The starting design was a nanobody modelled against a bacterial YdhG-like domain-containing protein, lying across several target strands and their neighbouring loops. The structures and binding effects described here were all computed, and none was measured.

Target: MKRRTTGTRRKATSAKANKPKTHDDYLAAVAEDKRAALQKLRQAIKSAAPKAEECVSYQVPTFRLNGRFLVAYGAATNHCAFYPGSTVKALKDELKGYDTGNGTIRFPASKPLPTGLVRKLVRLRIEETG

Starting nanobody: QVQLQESGGGLVQPGGSLRLSCAASGSSIRHYDLGWYRQAPGKQRELVAAIFENGFAFYADSVKGRFTISRDNAKNTVYLQMNSLKPEDTAVYYCTAIDQGGTYEYWGQGTQVTVSS

Modelled complex:
Amino acid sequence: MKRRTTGTRRKATSAKANKPKTHDDYLAAVAEDKRAALQKLRQAIKSAAPKAEECVSYQVPTFRLNGRFLVAYGAATNHCAFYPGSTVKALKDELKGYDTGNGTIRFPASKPLPTGLVRKLVRLRIEETG
Amino acid sequence: QVQLQESGGGLVQPGGSLRLSCAASGSSIRHYDLGWYRQAPGKQRELVAAIFENGFAFYADSVKGRFTISRDNAKNTVYLQMNSLKPEDTAVYYCTAIDQGGTYEYWGQGTQVTVSS
Repeated sequence: MKRRTTGTRRKATSAKANKPKTHDDYLAAVAEDKRAALQKLRQAIKSAAPKAEECVSYQVPTFRLNGRFLVAYGAATNHCAFYPGSTVKALKDELKGYDTGNGTIRFPASKPLPTGLVRKLVRLRIEETG
Repeated sequence: QVQLQESGGGLVQPGGSLRLSCAASGSSIRHYDLGWYRQAPGKQRELVAAIFENGFAFYADSVKGRFTISRDNAKNTVYLQMNSLKPEDTAVYYCTAIDQGGTYEYWGQGTQVTVSS
């Protein structure tokens, strides 16, 4: 009987996936104006989901609730971004005038997202994850 | 634990397209965040794209608009559609998965993509 190695050859056991960086570490490397806007966003998310845990997944600062992905955010070259996912489509009417697409809301550092809008998007995400 | 196997790599002319597949076994990918990294000769490994449990997808600037990551939880498979390929996209491409807690990262063995005339 012939034995062949098939499928996945690589595992990371006992080692952490991509030695995680914190949201603080991420934000420290971001330009000051974007950092301020993203800190406001981060606090709005935390206010709507106080039990969510911060982590960094695939180099993206994320929030998880009960181990499940909730929302994420980030800085791009020319803007900030909030990644609430499918709730962008669910709130299409309230998001008119915002730069949106593919579960993403983009905004300039000079125009942080309103806290109330962020909280509403996060609360819808919480409902989606049950 | 999840095991990952990539397929679909090969030689393609500039401007061409390839679709990479990554078949998972051992566990359902439903609750994993999934991604693709690549490593070109003499360069550090870089994130190409990730797709999170909720369907949010993230792309490196160098591939945005040309590459699309997708997942099919029913087939336990993640895909990378690569369009408008450039010689700079030549690399070994690795499928990865991160569990819900973010503690462990699993890697396939890689598939070679070569963009050359």

Residues are numbered sequentially along each chain, not by an antibody scheme. Y58, on a target loop, sat among binder residues D33, G35, Y37, L47, A50, F52, T96 and I98, drawn from the framework and all three CDR loops. Nearby, binder D33 and E53 formed salt bridges with target R64 and R68, respectively, while the phenylalanines of CDR2 covered target V60, F69 and Y83.

## Candidate 1: CDR2 and CDR3

E53D+D99P+G101R gave a predicted gain and became the working design. The shorter acid at binder position 53 kept its salt bridge to target R68 and added one to R125. Where glycine had made no lasting contact, binder R101 lay against target G67 and hydrogen-bonded to the backbone of N66. Binder position 99 stayed peripheral. The pose shifted, and no single swap could be credited.

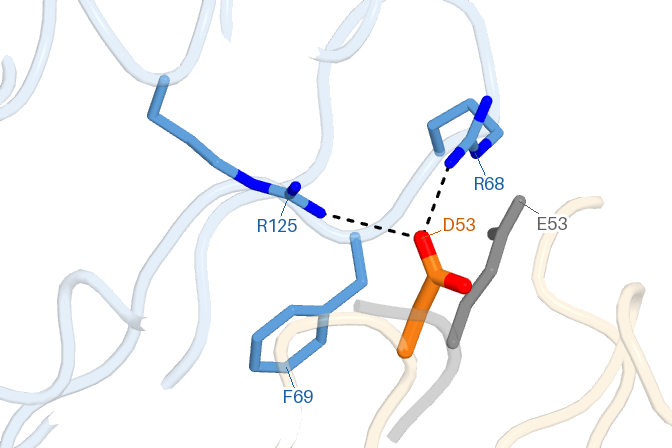
E53D with target R68, F69 and R125, showing the old side chain in gray, the new one in orange and target residues in blue. These views use one predicted model apiece and draw its polar contacts as dashes; the discussion ignores those that don't recur across predictions.

## Candidate 2: along CDR3

T96L+I98Q+G102E brought a large predicted loss. Binder T96 had hydrogen-bonded to target Y58 through both side chain and backbone, whereas leucine, which has no hydroxyl, hardly reached it. Binder Q98 still lay against that tyrosine, and E102 traded a backbone bond to target R64 for a salt bridge with R3. A disturbed tyrosine site was a plausible cause.

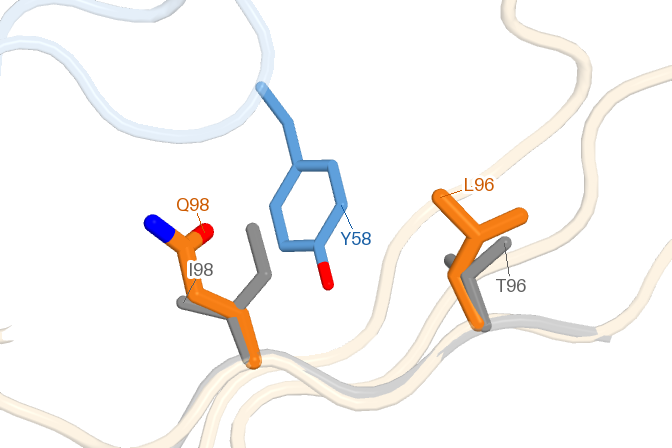
I98Q and T96L around target Y58, with the old binder laid onto the new pose.

## Candidate 3: CDR2 rings and position 99

F52R+F56L+P99D was predicted to destabilize the complex. Binder F52 had rested on target S57, Y58, V60 and F69. Arginine hydrogen-bonded to target S57 and T62, but left V60 and brought its positive charge near R64, which may have outweighed the new bonds. Binder L56 touched more of the target than phenylalanine had, and D99 remained marginal.

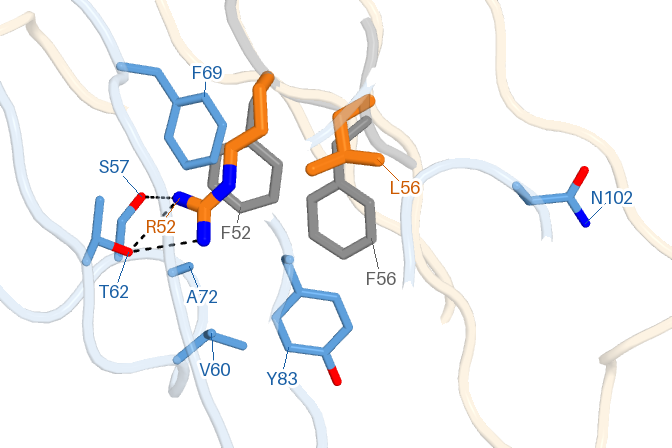
F52R and F56L near target S57, V60, T62, F69 and Y83, with the old binder laid onto the new pose.

## Candidate 4: a charge reversal

E105R was predicted to be harmful. The CDR3 glutamate had formed a salt bridge with target K19, a pairing arginine cannot make, and the new side chain only grazed target Y58. Hydrogen bonds from binder A97 and Q100 also disappeared, so the cost may have been partly indirect.

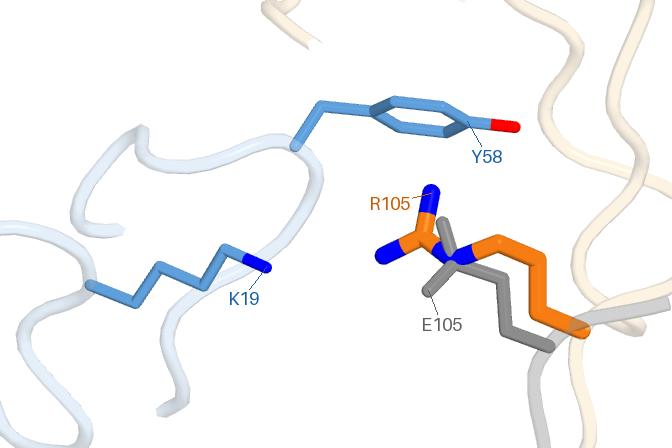
E105R with target K19 and Y58.

## Candidate 5: the CDR1 aspartate

D33V alone produced a large predicted loss. Valine preserved the backbone hydrogen bond and packing with target Y58, but gave up aspartate's hydrogen bond to target S57 and salt bridge to R64, and the pose moved. Similar bulk was apparently no substitute for a carboxylate serving these polar partners.

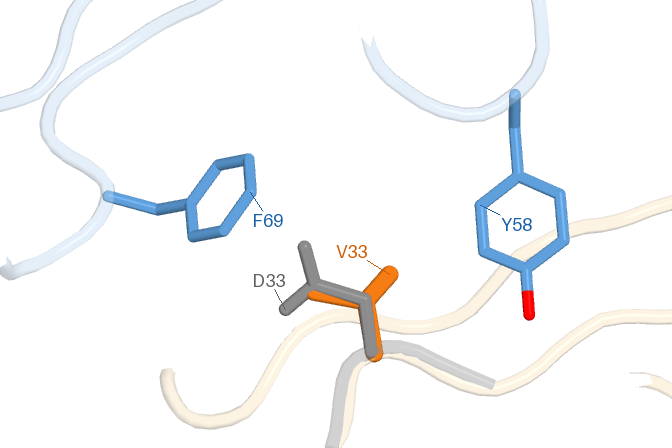
D33V with target Y58 and F69, the old binder overlaid on the new pose.

## Candidate 6: leucine in CDR3

Q100L was predicted to stabilize the complex and entered the working design. The binder's backbone bond to target R64 survived. Glutamine's hydrogen bond to the backbone of target F69 gave way to leucine lying along R68, whose aliphatic stem can suit a nonpolar neighbour. Binder D53 now bonded to that backbone instead, perhaps compensating, although it lost its salt bridge to target R125.

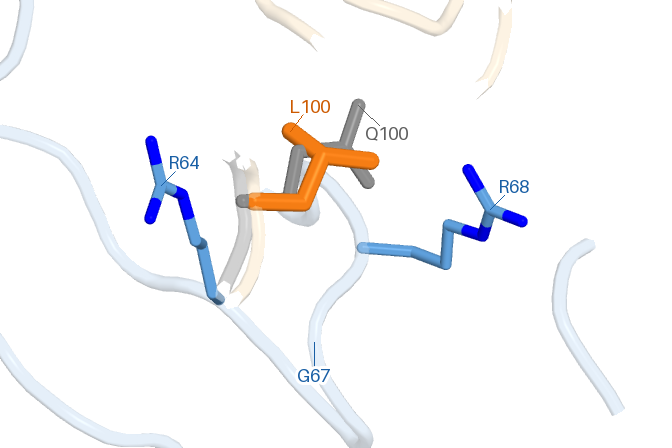
Q100L with target R64, G67 and R68, the old binder overlaid on the new pose.

## Candidate 7: larger side chains and an acid

A predicted loss followed L34E+F56W+L100F. Binder W56 stayed on target F69 and Y83 and added a hydrogen bond to the backbone of N102. Binder F100, however, lost leucine's packing against target R68 and the backbone bond to R64. Binder position 34 scarcely met the target either way, but it usually faces a nanobody's core, where a charge could be costly.

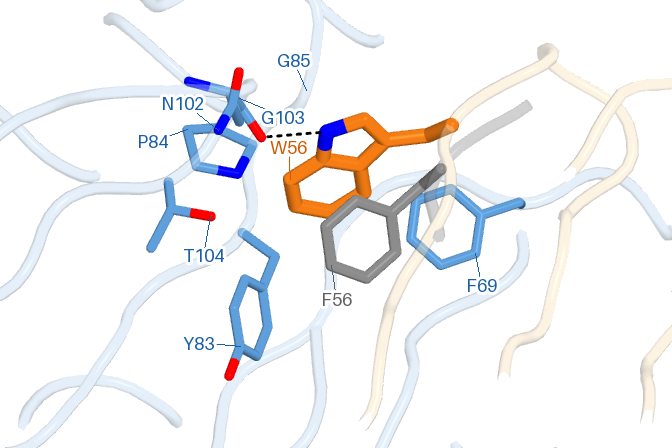
F56W among target F69, Y83, G85, N102 and T104.

## Candidate 8: positions 53 and 98

D53V+I98F was predicted to be very harmful. Binder V53 made no persistent contact, forfeiting the salt bridge to target R68 and the bond to the F69 backbone. Binder F98 engaged target S57 and Y58, but in the altered pose those residues lost hydrogen bonds from binder D33 and A97. The missing acid, the bulkier ring or both could have been responsible.

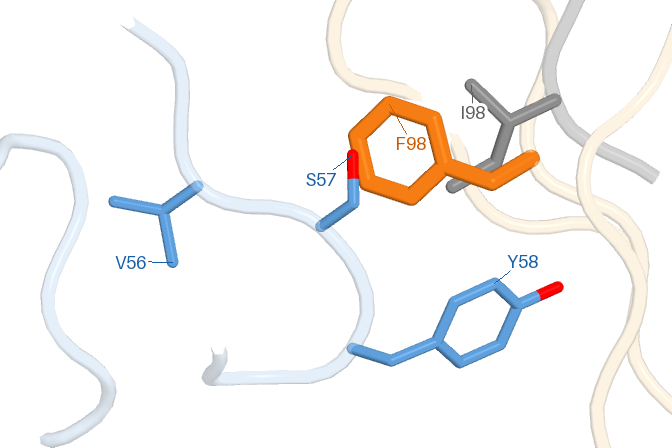
I98F beside target V56, S57 and Y58.

## Candidate 9: arginine at position 52

F52R, now on its own, gave a predicted loss. Arginine hydrogen-bonded to target T62 and still touched F69, but the ring's contacts with target S57 and V60 were gone and the binder shifted. This partly nonpolar patch seemed to suit phenylalanine better than a flexible, charged chain.

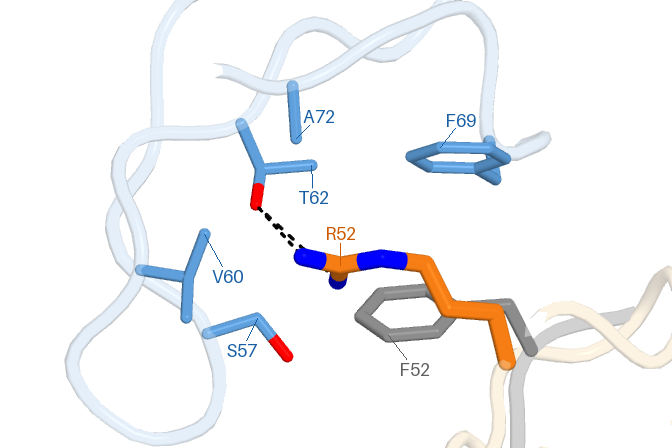
F52R with target S57, V60, T62 and F69.

## Candidate 10: polar swaps in CDR1 and CDR2

G35K+D53T+F56N was predicted to destabilize the complex greatly. The binder could not be placed reliably, so its new contacts were unknown. The replaced residues had engaged target Y58, R68, F69 and Y83, and several parts of the interface may have suffered at once.

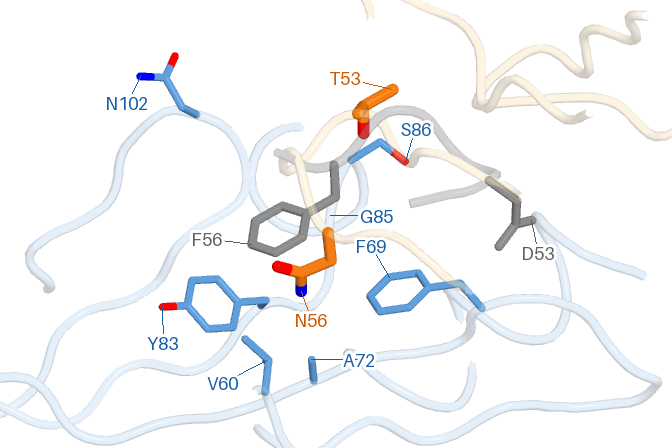
F56N and D53T with target V60, F69, Y83 and N102.

## Candidate 11: a swap in each CDR

R30Y+D53N+A97S was predicted to be harmful. Binder N53 retained the hydrogen bond to the backbone of target F69 but, being neutral, lost the salt bridge to R68. Binder Y30 met that arginine with its side chain in place of the earlier backbone bond, while S97 kept its backbone bond to target Y58. The lost charge was a likely contributor, though it was not tested alone.

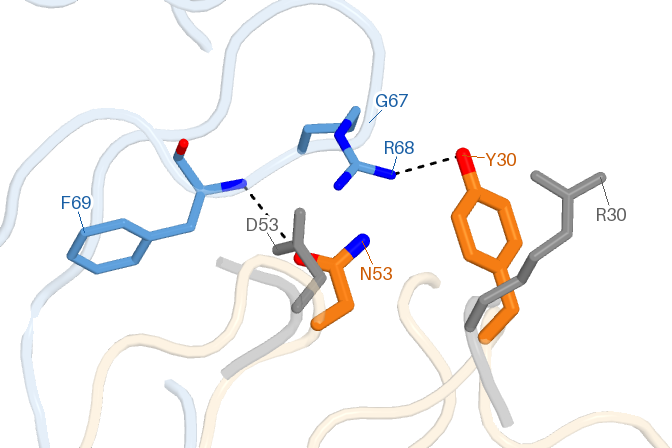
D53N and R30Y with target G67, R68 and F69.

## Candidate 12: the CDR1 glycine

G35L caused a large predicted loss and left the binding arrangement uncertain. The backbone of binder G35 had hydrogen-bonded to target Y58. Glycine's lack of a side chain probably left room for the tyrosine, and leucine would have competed for that space.

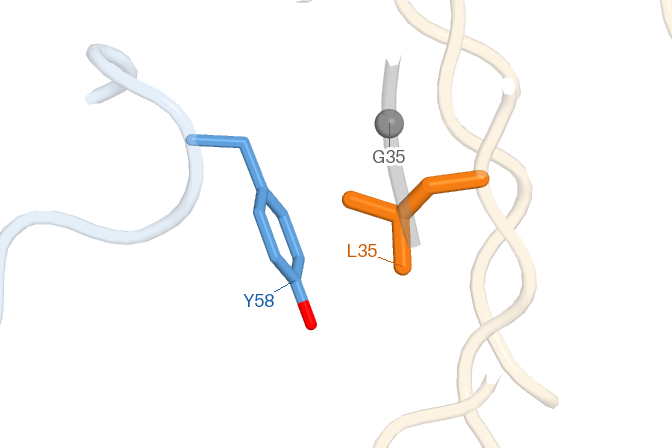
G35L with target Y58.

## Candidate 13: an acid at position 98

I98E was predicted to destabilize the complex. Glutamate still lay against target Y58 and added a hydrogen bond to its backbone, but the pose changed and binder L100 lost its backbone bond to target R64. Isoleucine may have offered the ring a better wall, without the cost of withdrawing a charge from water.

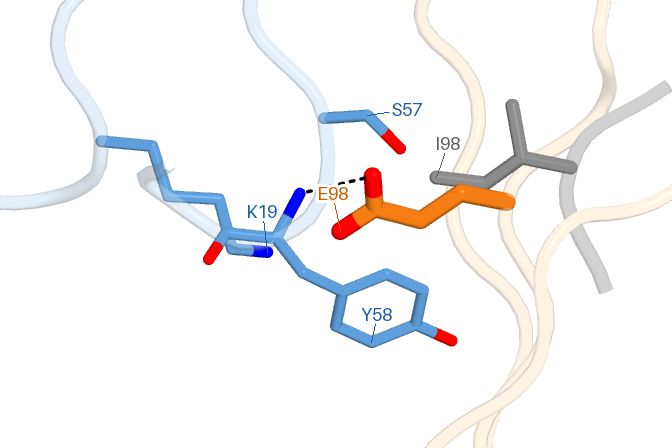
I98E with target K19, S57 and Y58.

## Candidate 14: positions 56 and 103

F56Q+T103S was predicted to be helpful, and both swaps were carried forward. Binder F56 had rested on target F69 and Y83. Glutamine stayed against F69 and hydrogen-bonded to the backbone of target N102, suggesting that an amide suited this border between rings and exposed backbone. Binder position 103 made no regular contact before or after, although an indirect contribution remained possible.

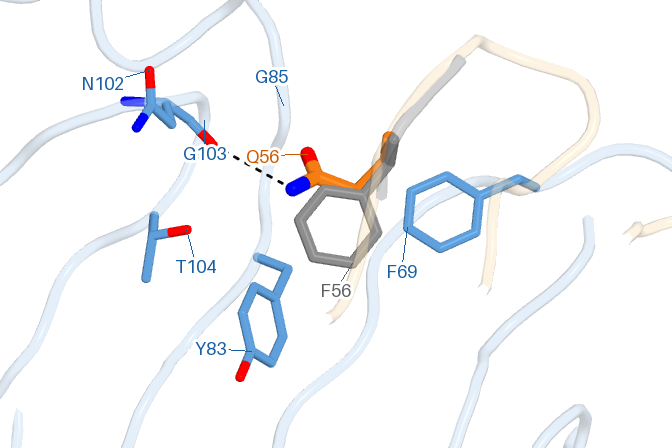
F56Q among target F69, Y83, N102, G103 and T104.

## Candidate 15: polar side chains in CDR3

T96N+L100T led to a predicted loss. Binder N96 maintained threonine's hydrogen bonding with target Y58, though neighbouring A97 lost its own. Binder T100 bonded to the backbone of target G67 but surrendered leucine's contacts with R64 and R68. This agreed with a preference for leucine there, without isolating it.

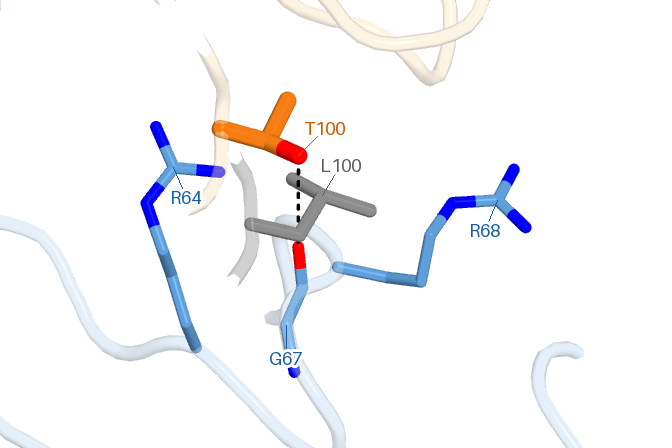
L100T with target R64, G67 and R68.

## Candidate 16: two reversions and a threonine

Q56F+F58T+L100Q was predicted to be harmful. Binder F56 regained target Y83 but lost the bond to N102, and binder Q100 only brushed target R64, G67 and R68. Binder T58 kept the ring's contact with target V60 but not with Y83. Undoing two previously retained swaps could have explained the result, leaving the threonine's effect unclear.

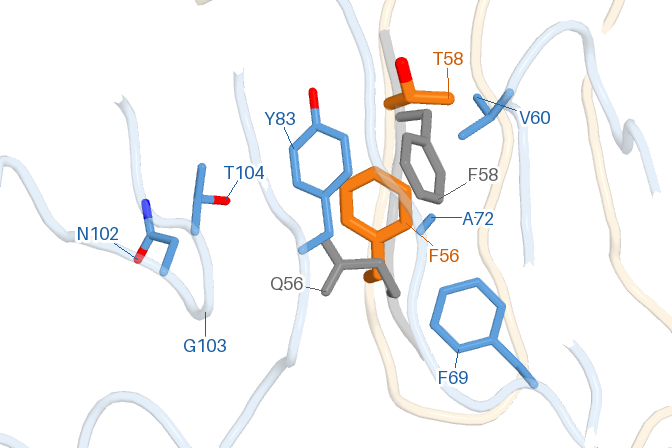
Q56F and F58T with target V60, F69, Y83 and N102.

## Candidate 17: neighbours in CDR1

For L34M+G35T, the predicted loss was large. Binder T35 pressed against target Y58, and the backbone hydrogen bond came from binder M34 instead. In the shifted pose, binder Y37 lost touch with that tyrosine and D33 lost its bond to target S57. Even a small side chain in place of glycine appeared to crowd the site.

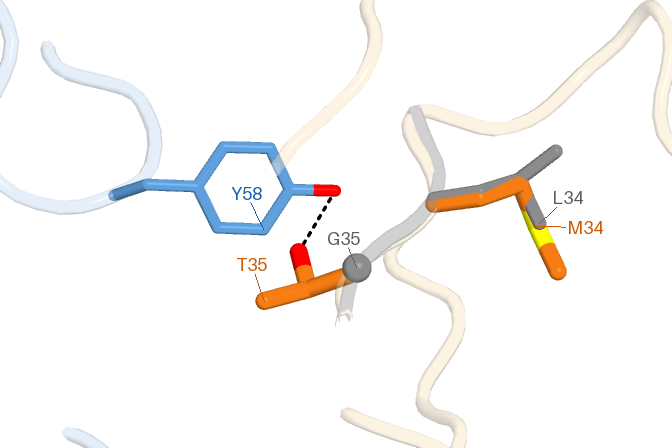
G35T and L34M around target Y58, with the old binder laid onto the new pose.

## Candidate 18: neutral polar side chains

N54S+F58T+E105Q yielded a predicted gain and was kept. Binder S54 lay against target F69 as asparagine had, T58 preserved phenylalanine's contacts with target V60 and Y83, and binder position 105 was peripheral before and after. New hydrogen bonds joined binder Q56 to target T104 and binder D61 to target T77. Smaller CDR2 side chains may have allowed a closer fit, but the swapped residues' own contacts did not explain the gain.

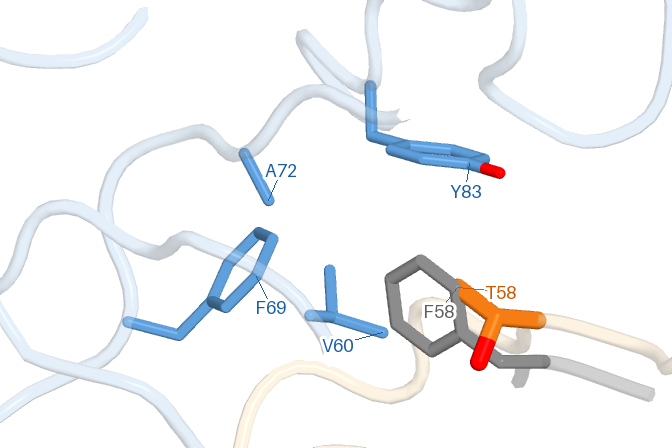
F58T with target V60, F69, A72 and Y83.

## The resulting design

The best design carried E53D+N54S+F56Q+F58T+D99P+Q100L+G101R+T103S+E105Q. It had a confidently modelled interface and showed a large predicted gain over the start.

Final nanobody: QVQLQESGGGLVQPGGSLRLSCAASGSSIRHYDLGWYRQAPGKQRELVAAIFDSGQATYADSVKGRFTISRDNAKNTVYLQMNSLKPEDTAVYYCTAIPLRGSYQYWGQGTQVTVSS

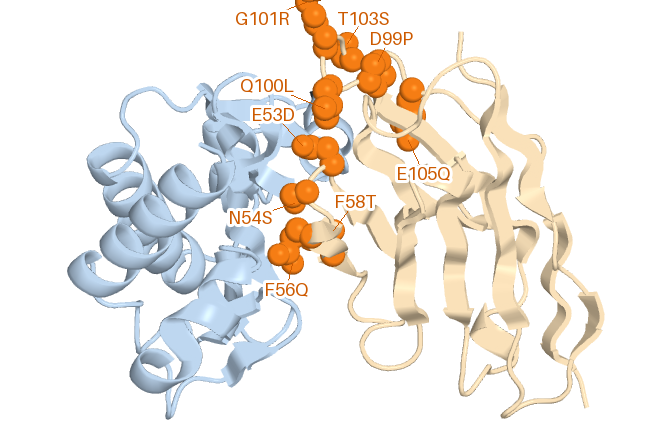
The whole final complex, with the target pale blue, the binder pale orange and side chains that differ from the start as orange spheres.

Above all, the predictions favored an undisturbed pocket for target Y58. On the binder, this meant glycine at 35 to leave room, a hydrogen-bonding threonine at 96, and walls formed by Y37, L47, A50 and I98. They also favored aspartate at binder position 33, facing target S57 and R64. Aspartate at 53, beside target R68 and the F69 backbone, had support only from combined swaps, and its salt bridge was not evident in the final model.

Around that core, the preferred binder residues were phenylalanine at 52, over target V60 and F69, and leucine at 100, along target R68. Binder positions 54, 56 and 58 accepted neutral polar side chains, with glutamine at 56 reaching target N102 and T104. The predictions argued against adding a side chain at 35, removing the acid at 33 or 53, and placing arginine at 52 or 105 or glutamate at 98, even where the swap offered a new hydrogen bond.